Side chains at the interface of a minibinder and a RelE/ParE toxin

The target is a type II toxin-antitoxin system RelE/ParE family toxin.

Target sequence: MVEIEWSPTAENDLNELIDYIAQDSPHYASLFYEQVRKKVENLKQFPKLGRKTPELNNLNIRELNIGNYRLVYRIYEEKIQIIRIIHGSRILNI

Starting minibinder sequence: MTRLYKIFKQLARVAKRILKEVPGDKEARDAFERFKRAVESGDGDAADRAFQDFIEKLEQAREALQQ

Here is the predicted structure of the unmutated complex.
């Protein structure tokens, strides 16, 4: 089974997003976390579920939409690394 | 889940704010305490499962208040 690893940057992205959303709606912040968790769990079975990132020409770096946000991850042989969670309007900088 | 202790600490703060909306619900309070203990233990899988349970109990409590 593929392992999930969170980069320090992706952990900070998620933490900042949870805090930001919770300022308006603690309930939606908790639901956003659950959406992230469910999408990431699906990647264990379906690593190529996400689409190729438009900013990069690298088939091993892919992304999923979670609401208006992009969850960017990298596929390795034995693991998936969550790299960033950024707003859909932002340009990915790795 | 390898390392999300910072996120679980943030989720505990969010959860505490939500719990204030259902102050008399024992199921939600007990689930919150289990989530807190799992976070403090450092076991990320246990914390994730406990958070899922807390959200379920919280949703049930909020629905009961809307009746």

All structures and outcomes here come from computation, not from experiment.

The first variant puts I18E into the starting design, our initial reference. Its predicted binding is weaker. Ile18, in the binder's first helix, rests against target Pro26 and His27, whereas the glutamate variant cannot be placed on the target reliably. Trading a nonpolar contact for a charge may be the cost in this sequence.

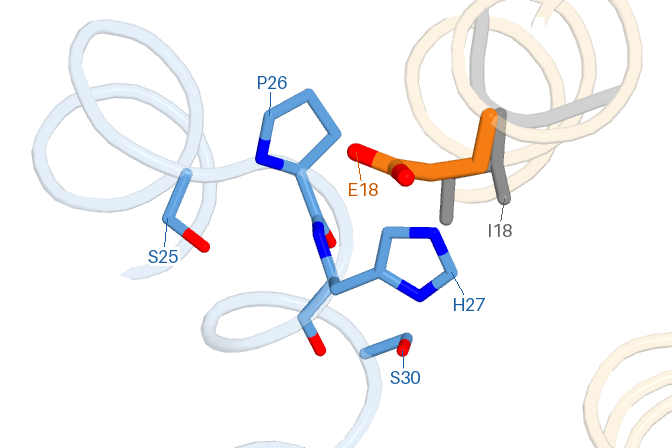
I18E overlaid on the reference pose, with the old side chain gray, the new one orange, and target Ser25, Pro26, His27 and Ser30 blue. The close-ups each come from a single predicted structure, whose polar contacts are dashed; the text counts only contacts that most of the models share.

When I7W is applied, contact with the target should weaken. Binder Ile7 nestles among target Glu11, Leu14, Asn15 and Tyr33. With tryptophan there is no dependable model of the complex, plausibly because its double ring is too large for that space.

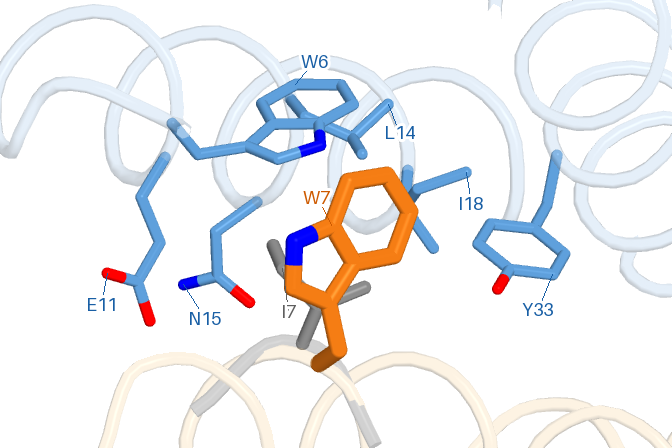
I7W overlaid on the reference pose, among target Trp6, Glu11, Leu14, Asn15, Ile18 and Tyr33.

The computed interface for F51L is likely worse than that of the reference. Phe51, in the binder's third helix, lies across target Ser30, Tyr33 and Glu34. The leucine variant's position is uncertain, which suggests that a smaller hydrophobic group cannot stand in for the broad aromatic ring.

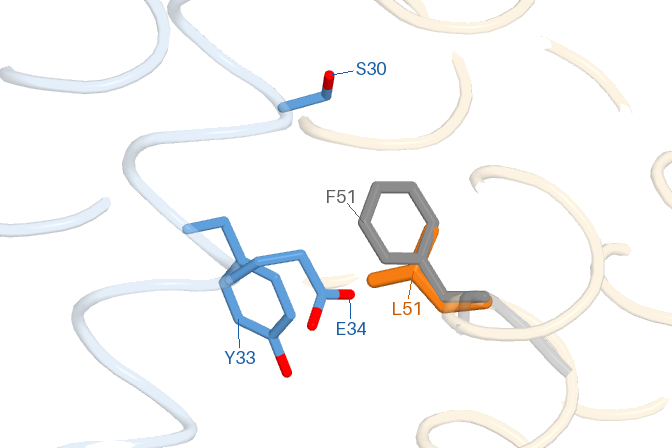
F51L overlaid on the reference pose, beside target Ser30, Tyr33 and Glu34.

For this binder, R17L is predicted to be roughly neutral, so the reference stays. Binder Arg17 donates a hydrogen bond to the backbone of target Ala22 and leans on Pro26. Leucine keeps only the proline contact, so the hydrogen bond appears to be dispensable.

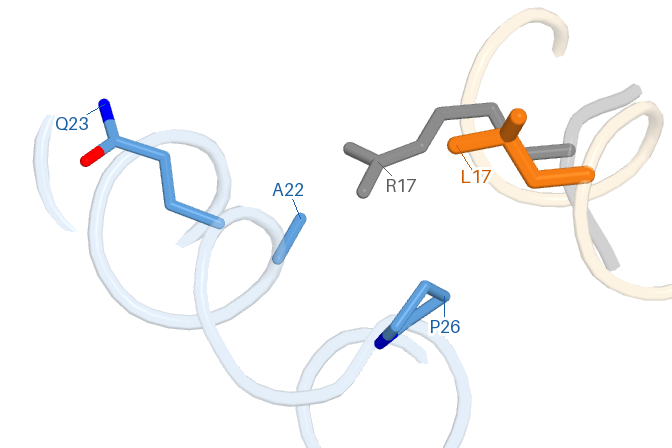
R17L with target Ala22, Gln23 and Pro26.

Modelled binding for the I7V variant is far stronger than for the reference. Valine, one carbon smaller, keeps the contacts with target Leu14, Asn15 and Tyr33 but gives up the one with Glu11. That glutamate now hydrogen bonds to the backbone of binder Tyr5 and Lys6, and binder Gln10 settles against target Asp19. A reasonable inference, consistent with the tryptophan result, is that less bulk lets the start of the helix seat better. This variant becomes the reference.

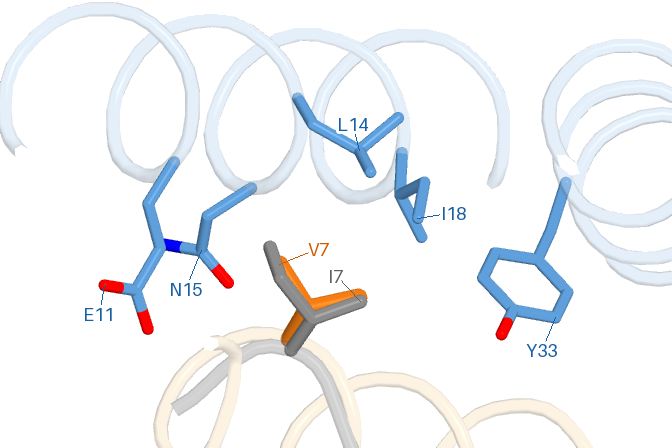
I7V with target Glu11, Leu14, Asn15, Ile18 and Tyr33.

With V14M, binding is expected to weaken greatly. Binder Val14 contacts only target Pro26, while methionine reaches Ala22, Pro26, Ala29 and Ser30. Touching more residues does not guarantee a better fit: the long side chain may crowd a spot where the two proteins need to lie close.

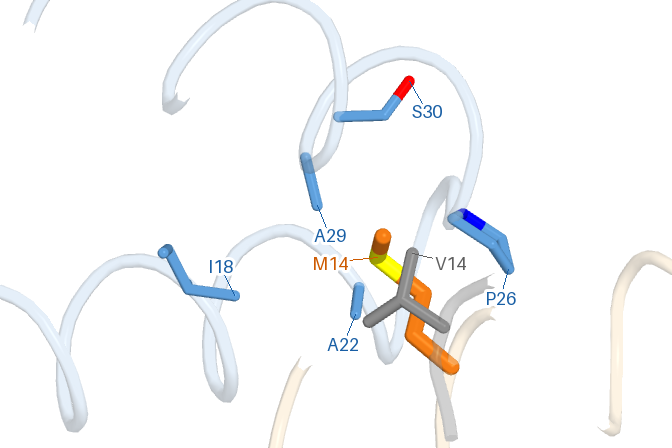
V14M with target Ile18, Ala22, Pro26, Ala29 and Ser30.

The predicted interface for V14N is much worse than that of the reference. Asparagine is near valine in size, but it only grazes target Ile18, Ala22, Pro26 and Ala29, a nonpolar group that offers its amide little. Together, the two mutations suggest that binder position 14 needs to be both compact and hydrophobic.

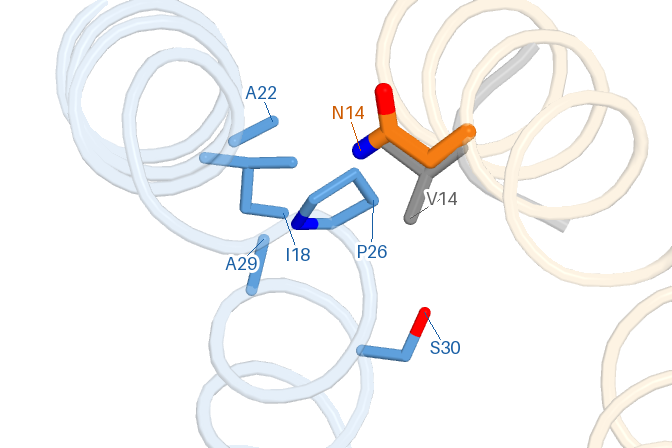
V14N with target Ile18, Ala22, Pro26, Ala29 and Ser30.

I18E, now made in the binder carrying Val7, is predicted to help binding and is carried forward. Glutamate preserves isoleucine's contacts with target Pro26 and His27 and adds a hydrogen bond to Ser30. The same mutation fares worse in the starting design, so its effect depends on binder position 7. Perhaps valine seats the helix so that the carboxylate can reach a partner.

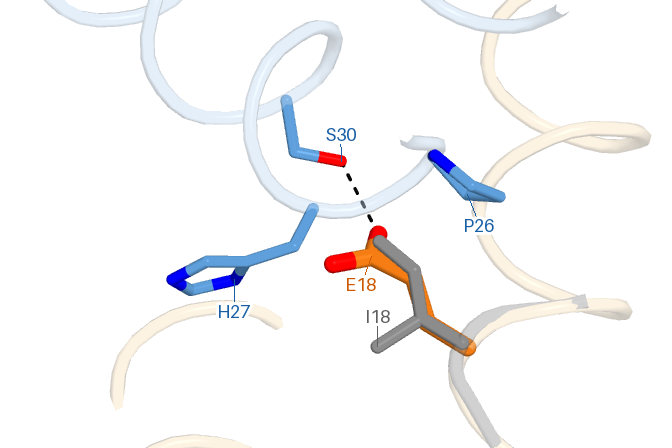
I18E with target Pro26, His27 and Ser30.

Computed binding strength for the K6Q variant is far lower than for the new reference. Binder Lys6 hydrogen bonds to target Asn12, lies against Asn15 and bonds to Glu11 through its backbone. Glutamine holds no lasting contact, and distant binder Gln52 also loses target Arg37. This suggests a shift of the whole binder, though the contacts do not reveal its cause.

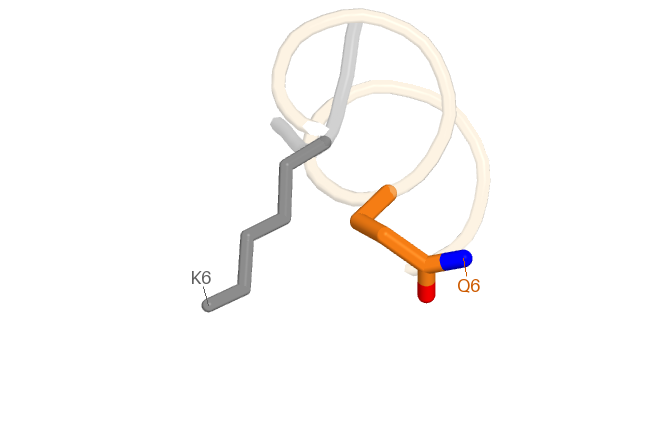
K6Q, with the reference binder overlaid on the variant's pose.

When D48W is applied, the modelled hold on the target weakens sharply. Asp48, in the binder's third helix, hydrogen bonds to target Tyr33 and sits against Arg37. The tryptophan variant yields no trustworthy arrangement. A bulky ring is presumably a poor substitute for a small acid beside a hydroxyl and a positive charge.

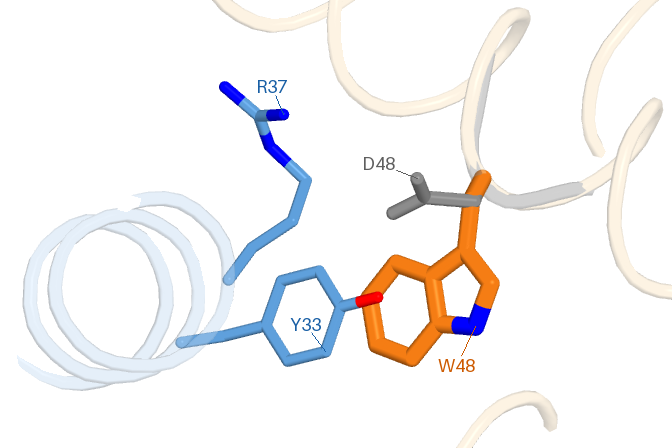
D48W overlaid on the reference pose, beside target Tyr33 and Arg37.

The interface for K6S with I55S is predicted to be about equal to that of the reference, and neither mutation is kept. Binder Ser6 retains the backbone bond to target Glu11 and replaces lysine's other contacts with hydrogen bonds to Glu11 and Asn15. Binder residue 55 only brushes target Ser30 and Glu34, before and after. Elsewhere, binder Val7 trades packing against target Asn15 for a backbone bond, binder Glu18 gains a bond to target His27, and binder Tyr5 loses its bond to target Glu11. Lysine thus seems replaceable, at least in this pairing.

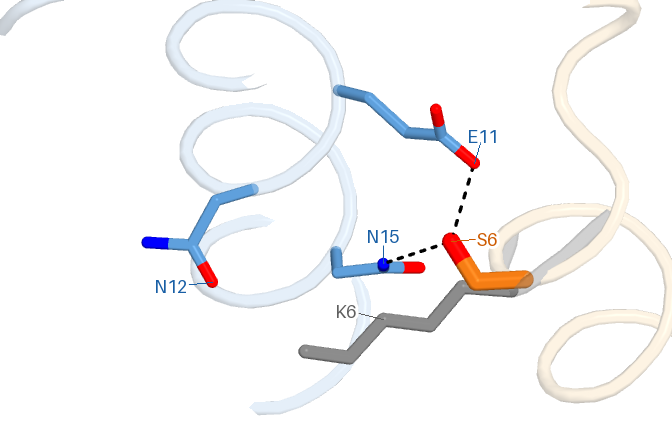
K6S with target Glu11, Asn12 and Asn15.

For this binder, V7I together with R17K is expected to hinder binding severely. Binder Ile7 meets the same target residues as valine, while Lys17 keeps target Pro26 but loses arginine's bond to Ala22. The bonds from binder Tyr5 and Lys6 to target Glu11 disappear, as does that from Lys6 to target Asn12. New contacts from binder Gln10 and Glu18, to target Asn15 and His27 respectively, do not compensate. The earlier single mutations point toward isoleucine, but this pair does not separate the two effects.

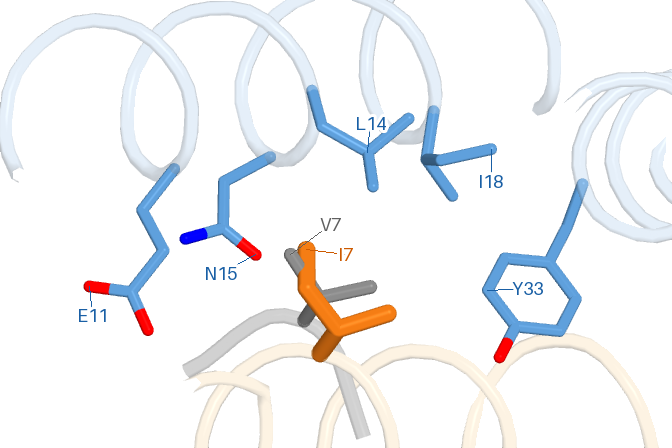
V7I with target Glu11, Leu14, Asn15, Ile18 and Tyr33.

Predicted binding for the variant with Q10T and I55L is stronger than for the reference. Binder Gln10 contacts target Ile18 and hydrogen bonds to Asp19, whereas the shorter threonine bonds to Asn15. Binder Leu55 packs against target Ser30 and Glu34, which isoleucine hardly reaches, and binder Glu18 and Glu59 both gain hydrogen bonds to target His27. Either mutation or both may be responsible, and both enter the new reference.

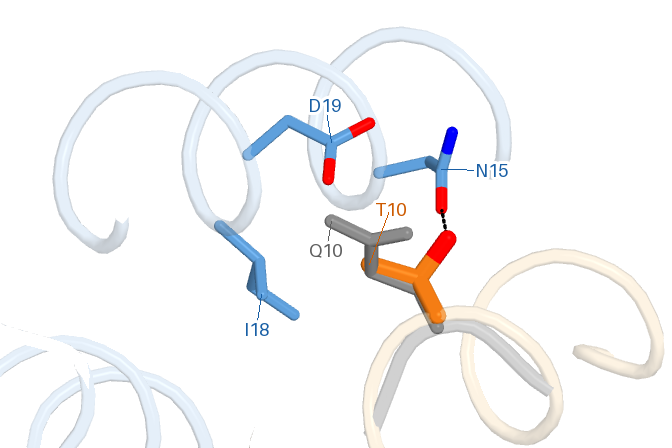
Q10T with target Asn15, Ile18 and Asp19.

With D48E, contact with the target should persist at about the same level, so aspartate stays. The longer binder Glu48 forms a salt bridge with target Arg37 but gives up the hydrogen bond to Tyr33. Binder Thr10 gains contact with target Ile18, while binder Phe8 loses target Tyr33 and binder Leu55 loses target Ser30. The gains and losses appear to cancel.

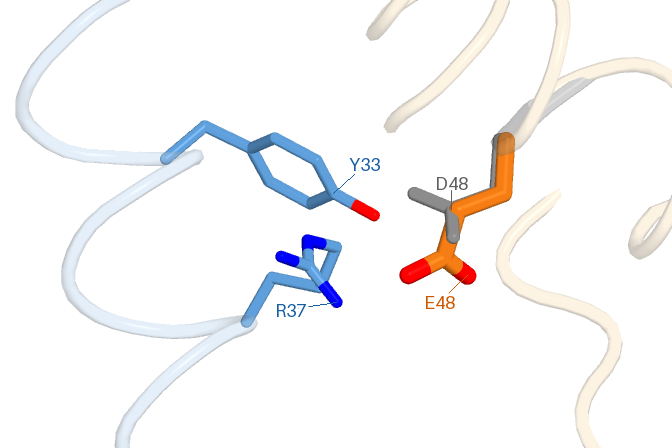
D48E with target Tyr33 and Arg37.

The modelled interface for L4Y is likely worse than that of the reference. Leu4, in the loop before the binder's first helix, fits against target Trp6 and Glu11 and bonds to Glu11 through its backbone. Tyrosine merely skims that glutamate, which also loses its backbone bonds from binder Tyr5 and Lys6. Binder Phe8 leaves target Tyr33, although binder Thr10 gains target Ile18. The larger ring may unseat this end of the helix.

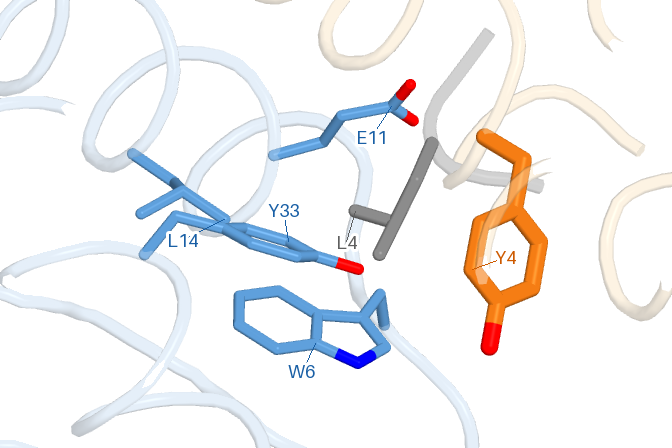
L4Y with target Trp6, Glu11, Leu14 and Tyr33.

L11P is predicted to hinder binding greatly. Binder Leu11 covers target Ile18 and Tyr33, and with proline no convincing complex emerges. Proline lacks the backbone NH that a helix relies on, so it probably distorts the first helix as well as removing a hydrophobic contact.

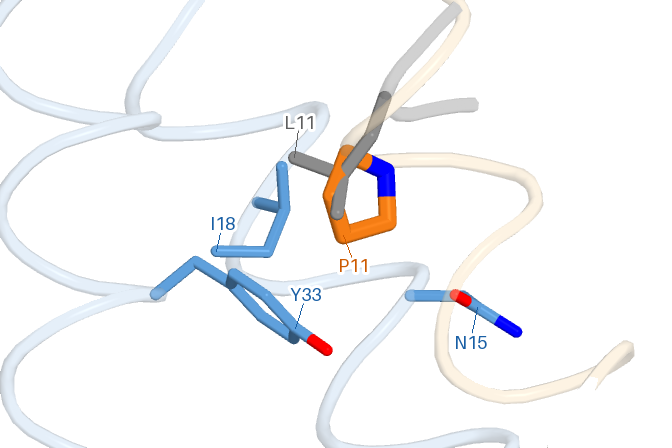
L11P overlaid on the reference pose, beside target Asn15, Ile18 and Tyr33.

The best design in the series carries I7V, Q10T, I18E and I55L. It ranks far above the start, and its interface is predicted with confidence.

Final sequence: MTRLYKVFKTLARVAKRELKEVPGDKEARDAFERFKRAVESGDGDAADRAFQDFLEKLEQAREALQQ

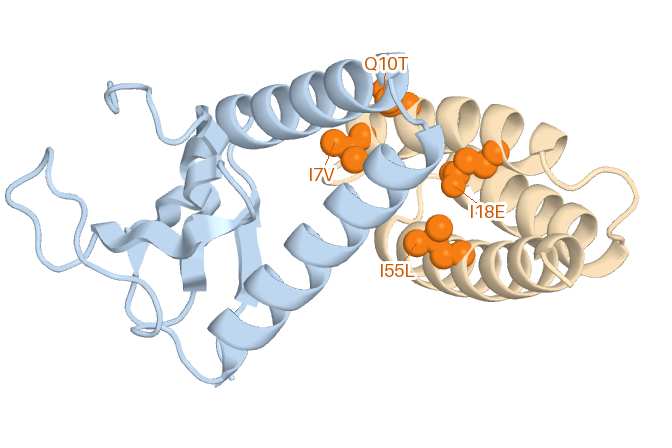
The final complex, with the target pale blue, the binder pale orange and the side chains that differ from the start as orange spheres.

Against this target, the predictions favor a first helix with closely sized hydrophobic side chains: binder Val7 against target Leu14, Asn15 and Tyr33, binder Leu11 against target Ile18 and Tyr33, and binder Val14 against target Pro26. Just before that helix they favor leucine at position 4, with the backbone of binder residues 4 to 6 presented to target Glu11. On the binder's third helix they favor aromatic Phe51 and an acid at position 48, facing target Tyr33 and Arg37.

Binder Glu18 is preferred near target His27 and Ser30 when Val7 is present, and binder Thr10 and Leu55 are preferred as a pair. Binder position 17 tolerates leucine, and position 6 accepts lysine or, alongside I55S, serine. In the binder, the predictions argue against extra bulk at positions 4, 7 and 14, an amide at 6 or 14, tryptophan at 48, leucine at 51 and proline at 11.